Target, a PqqD family peptide modification chaperone from Shimazuella: MSYQLHPEVKWSEVQGDHSLLDKRTGEYFGLNRTGGIVFTSLLTSKSDPEALDLVAKALHAPMEAVESMFHSFRDELLEKEILIQPKIRE

Starting antibody Fv, with heavy and light variable domains: VH: EVQLVESGGGVVQPGRSLRLSCAASGFTISEVAMHWVRQAPGKGLEWVAVIDPDGDNNYYADSVKGRFTISRDNSKSTLYLQMNNLRAEDTAVYYCARDLHESKNVYFFRIGHPLYWGQGTLVTVSS VL: QSVLTQPPSVSAAPGQKVTISCSGSSSNILEGLVSWYQQLPGTAPKLLIYDNNKRPSGIPDRFSGSKSGTSATLGITGLQTGDEADYYCGTIDVGSTGMVFGGGTKLTVL

The site spans the target's strand residues G26 to L31, the loop residue N32, a neighboring strand carrying D17 to L21, and a helical face bearing M69, F73, E76 and K80. The heavy CDR3 loop forms backbone hydrogen bonds with target Y28, G30 and N32. Heavy CDR2 lies beside target D17 and N32, and light CDR1 reaches target K23, G26 and E27.

Numbering is sequential along each chain. All structures and outcomes here are computed, and none is measured in an assay.

## Round 1: heavy V106H, light G32E

When heavy V106H and light G32E are modeled together, the stability of the complex is about unchanged. Heavy 106 bonds to target N32 through its backbone, which histidine does as readily as valine. Light G32 only grazes target G26, while glutamate reaches target L21, though a charged residue is an imperfect partner for leucine. The starting design remains the current lead.

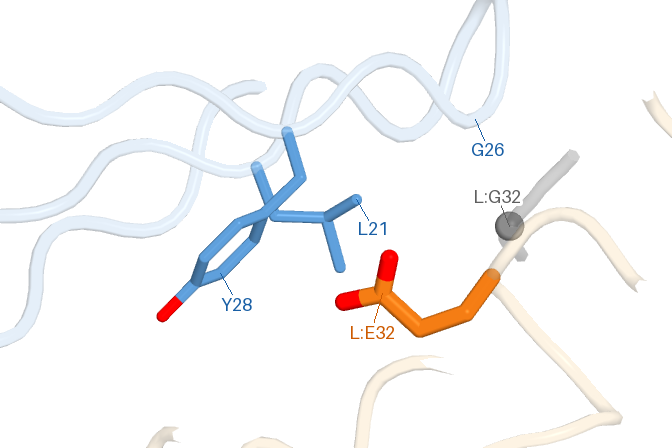
Light G32E near target L21, G26 and Y28, with the old side chain in gray, the new one in orange and target residues in blue. The close-ups each come from a single predicted structure, whose polar contacts are dashed; only those that persist from model to model count as bonds in the text.

## Round 2: heavy D56L/Y59N

Relative to the current lead, heavy D56L/Y59N weakens the predicted association. Heavy D56 rests against target N32, and heavy Y59 lies against target D17 while hydrogen bonding to the backbone of H18. Neither replacement holds a lasting contact. Asparagine is probably too short to stand in for tyrosine, but either edit could be responsible. Both are dropped.

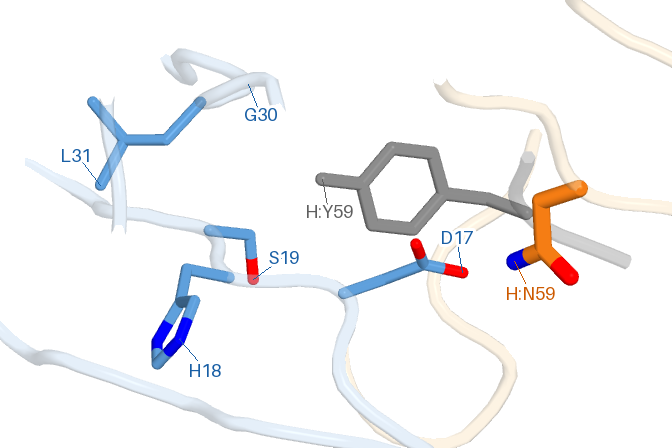
Heavy Y59N beside target D17, H18 and S19.

## Round 3: heavy D56H/I111Y

For the binder carrying heavy D56H/I111Y, association is predicted to be less favorable. No reliable pose emerges, so the new contacts are unknown. The original heavy I111 pairs its backbone with target Y28 and leans on that residue. A tyrosine might crowd this spot, although histidine at heavy 56 could also be at fault. The current lead stands.

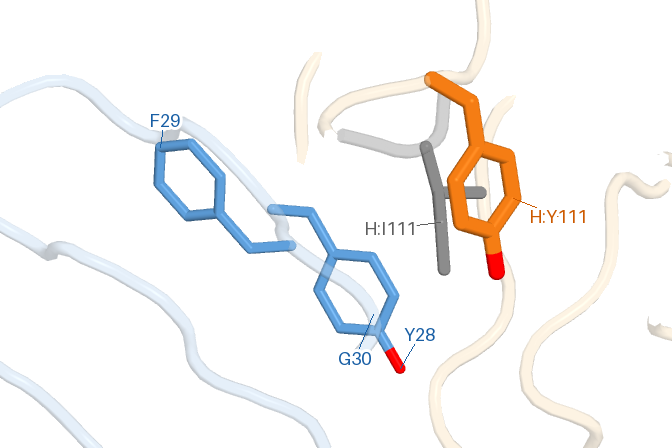
Heavy I111Y beside target Y28, F29 and G30.

## Round 4: heavy F109Y/I111A

With heavy F109Y/I111A in place, the binder is expected to bind far worse, and its position on the target is uncertain. Both original residues pair with the target strand, heavy F109 at G30 and heavy I111 at Y28. Tyrosine adds only a hydroxyl, whereas alanine removes most of a nonpolar side chain, making it the likelier culprit. The pair is discarded.

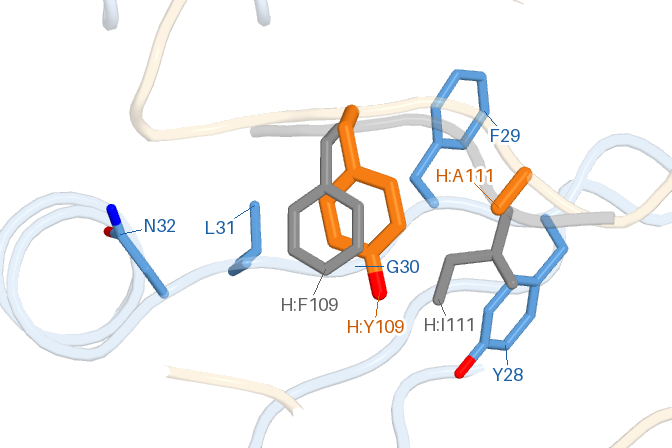
Heavy F109Y/I111A along target Y28 to N32.

## Round 5: heavy N105P/R110Y

Modeled engagement by the heavy N105P/R110Y variant falls sharply, leaving no dependable pose. In the current lead, heavy N105 hydrogen bonds to target E76, and heavy R110 lies across target E27 and F29, forming a salt bridge with E27. Proline cannot donate that hydrogen bond, and tyrosine lacks the charge. Neither edit is kept.

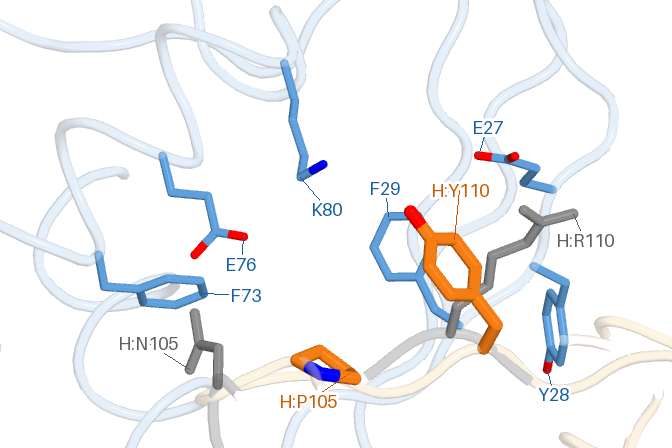
Heavy R110Y and N105P near target E27, F29, E76 and K80.

## Round 6: heavy D56T, light L33F

When heavy D56T and light L33F are modeled, the complex is strongly destabilized. The edits alter opposite ends of the site, where heavy D56 meets target N32 and light L33 covers target G26 and E27. With no trustworthy pose, contacts cannot explain the loss. The current lead is unchanged.

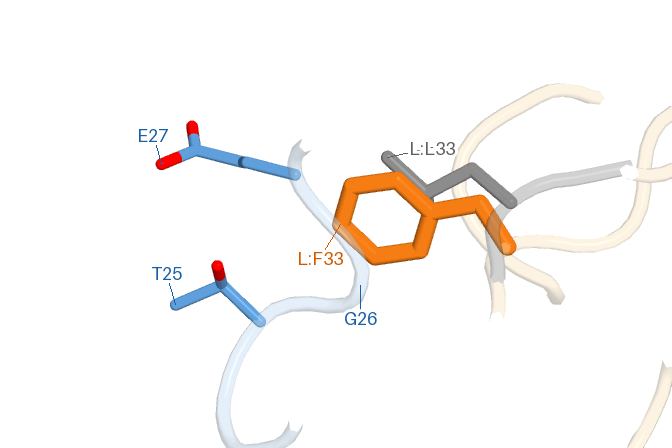
Light L33F beside target T25, G26 and E27.

## Round 7: heavy F109Y, light G32L

Relative to the current lead, heavy F109Y with light G32L strengthens the predicted association. Heavy Y109 keeps the backbone bond and close fit with target G30 and also touches L31. Light L32 settles against target L21 and Y28, a nonpolar surface that glycine leaves uncovered. Either edit or both may supply the gain, and both enter the current lead. Since tyrosine is accommodated here, heavy I111A looks still more likely to explain round 4.

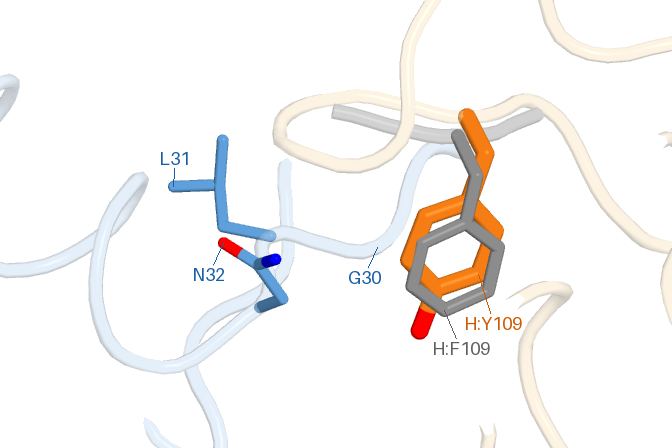
Heavy F109Y beside target G30, L31 and N32.

## Round 8: light E31D

For the binder carrying light E31D, predicted association is on par with the current lead. Light E31 both lies against target K23 and forms a salt bridge with it, and the shorter aspartate retains just the bridge. Elsewhere, heavy D56 loses a hydrogen bond to the backbone of target R33, at no evident net cost. Either acid seems adequate, and glutamate stays.

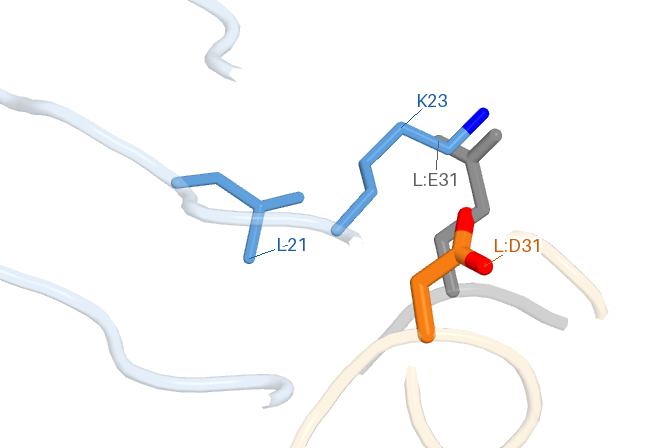
Light E31D near target L21 and K23.

## Round 9: heavy R110Y

With heavy R110Y as the only edit, the binder is predicted to bind far worse. Tyrosine still covers target E27 and F29 and adds a hydrogen bond to K80, while light V94 gains contact with target Y28. The salt bridge to target E27 is gone, however, and the new contacts apparently cannot replace it. This edit could also suffice to explain round 5. Arginine is retained.

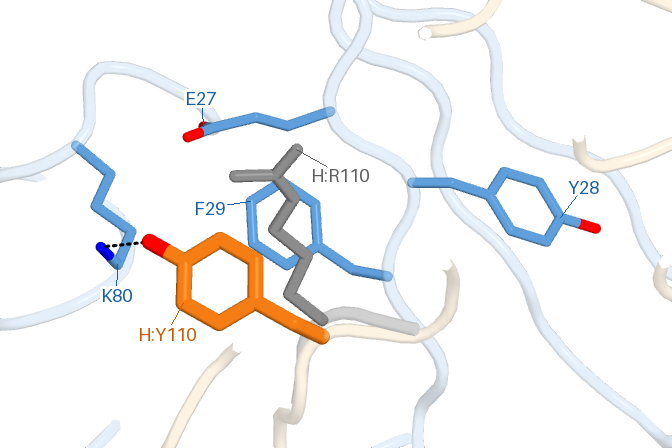
Heavy R110Y among target E27, Y28, F29 and K80.

## Round 10: light L32Y

Computed engagement by the light L32Y variant declines. Tyrosine touches target L21 and Y28, just as leucine does. However, light E31 no longer lies snugly against target K23, and heavy D56 loses its bond to the target R33 backbone. Round 8 tolerates similar losses, so they are an incomplete explanation, and the ring may simply fit less well. Leucine stays.

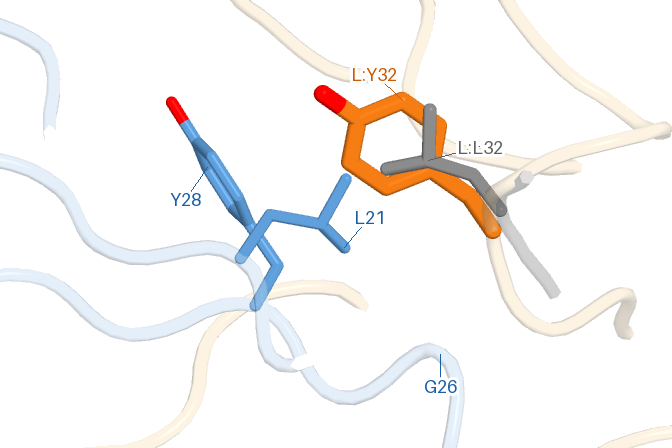
Light L32Y near target L21, G26 and Y28.

## Round 11: heavy N57T, light L33F

When heavy N57T and light L33F are modeled, the complex is destabilized. Heavy T57 keeps contact with target D17 but loses asparagine's contact with N32 and its hydrogen bond to the L31 backbone. Light F33 holds target G26 and E27, adds T25 and forms a backbone bond with G26. The lost contacts point toward threonine, but phenylalanine also appears in round 6 and cannot be cleared. Both are dropped.

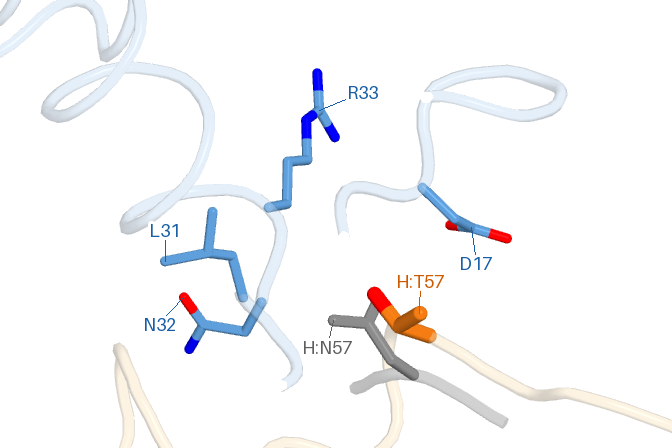
Heavy N57T near target D17, L31, N32 and R33.

## Round 12: heavy Y109L

Relative to the current lead, heavy Y109L greatly weakens the predicted association. The backbone bond to target G30 survives, but the close fit over G30 and L31 does not. Heavy D56 also lets go of target N32 and R33, and heavy N57 of target D17, while light T97 gains target Y28. Glycine leaves the strand's surface exposed, and a flat ring probably covers it better than a branched side chain. Tyrosine stays.

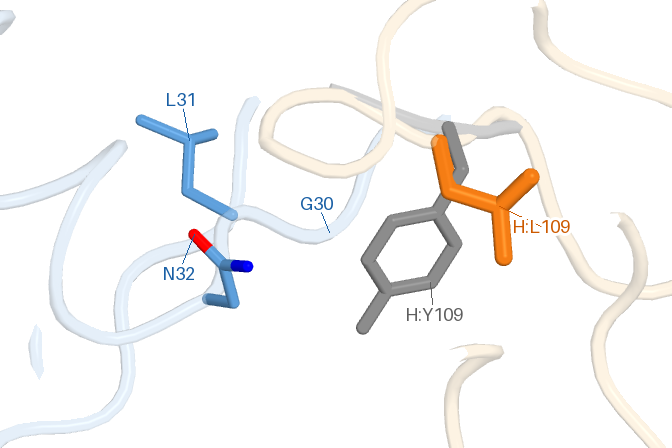
Heavy Y109L beside target G30, L31 and N32.

## Round 13: heavy Y109N

For the binder carrying heavy Y109N, association is strongly disfavored in the prediction. Again only the backbone bond to target G30 remains, this time without losses elsewhere. Nonpolar and polar replacements thus both fall short, suggesting that the aromatic ring itself matters. The edit is discarded.

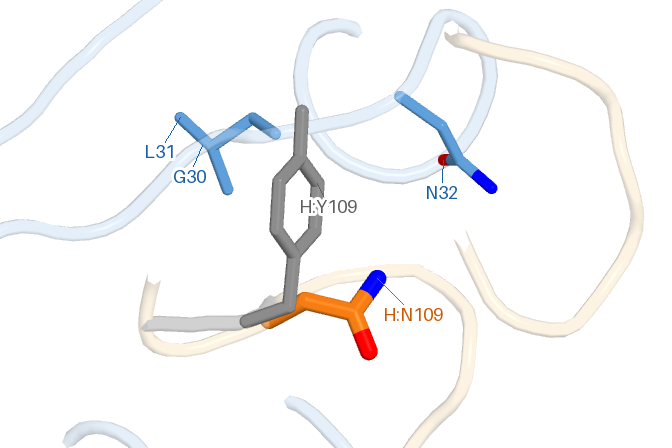
Heavy Y109N beside target G30, L31 and N32.

## Round 14: heavy N58Y/F108S

With heavy N58Y/F108S in place, the binder is expected to bind far worse. Heavy 58 only brushes target D17 as either residue. Heavy F108 occupies a largely hydrophobic pocket formed by target F29, L31, F73, K80 and I82, of which serine reaches only F73. Heavy Y109 also loses target L31. The emptied pocket is the probable cause, though the edits are not tested separately. Neither is kept.

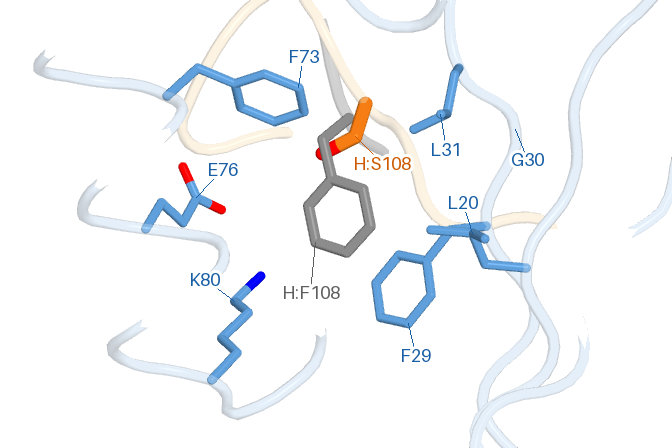
Heavy F108S among target residues including F29, L31, F73 and K80.

## Round 15: heavy F108L

Modeled engagement by the heavy F108L variant increases. Leucine contacts the same target residues as phenylalanine, namely F29, L31, F73, K80 and I82, so contacts alone do not explain the gain. A smaller, more flexible side chain may fit more comfortably while still filling the pocket, as serine cannot. The edit joins the current lead.

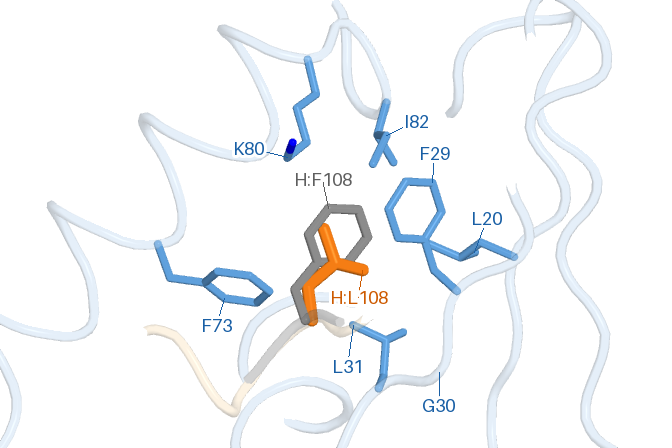
Heavy F108L among target F29, L31, F73, K80 and I82.

## Round 16: light N28D/L33N

When light N28D/L33N is modeled, the complex loses stability. Light 28 has no lasting target contact before or after. Light N33 hydrogen bonds to the target backbone at T25 and G26 and still touches G26, but leaves E27. Light D51 now sits near target E27, bringing two negative charges together. Light L32 loses target Y28 as light T97 gains it, and heavy D56 loses contact with target R33. Repulsion and looser packing may outweigh the new bonds. Both edits are dropped.

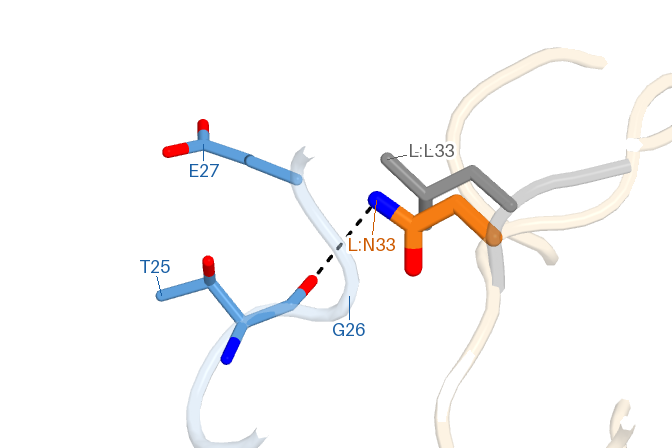
Light L33N beside target T25, G26 and E27.

## The resulting design

The best design is that of round 15, carrying heavy F108L/F109Y and light G32L. It is predicted to bind far better than the starting design.

Final sequence: VH: EVQLVESGGGVVQPGRSLRLSCAASGFTISEVAMHWVRQAPGKGLEWVAVIDPDGDNNYYADSVKGRFTISRDNSKSTLYLQMNNLRAEDTAVYYCARDLHESKNVYLYRIGHPLYWGQGTLVTVSS VL: QSVLTQPPSVSAAPGQKVTISCSGSSSNILELLVSWYQQLPGTAPKLLIYDNNKRPSGIPDRFSGSKSGTSATLGITGLQTGDEADYYCGTIDVGSTGMVFGGGTKLTVL

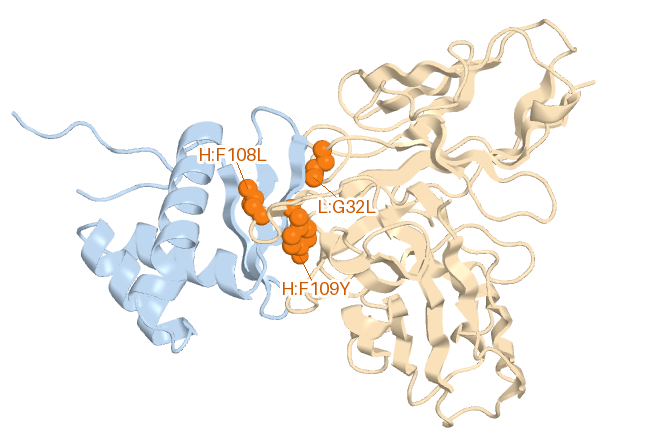
The whole final complex, with the target in pale blue, the binder in pale orange and side chains that differ from the start as orange spheres.

## What the target asks of a binder

The predictions favor a heavy CDR3 that pairs its backbone with target Y28, G30 and N32 and places well-matched side chains along that strand. Heavy 108 favors leucine over phenylalanine in the hydrophobic pocket. Heavy 109 favors an aromatic ring over target G30, and heavy 110 an arginine opposite target E27. Heavy I111 against target Y28 appears worth keeping, though it is changed only alongside other edits. Heavy Y107 contacts the target helices but is untested.

At the edges, the predictions favor leucine over tyrosine at light 32, beside target L21 and Y28, and accept either acid at light 31, opposite target K23. Paired edits tentatively support retaining heavy D56, N57, Y59 and N105 and light L33.

The changes to avoid are those that empty the pocket, remove the ring at heavy 109 or give up the salt bridge to target E27. In these models, a new hydrogen bond is no assurance of stronger binding when it costs a charge pair or a close fit.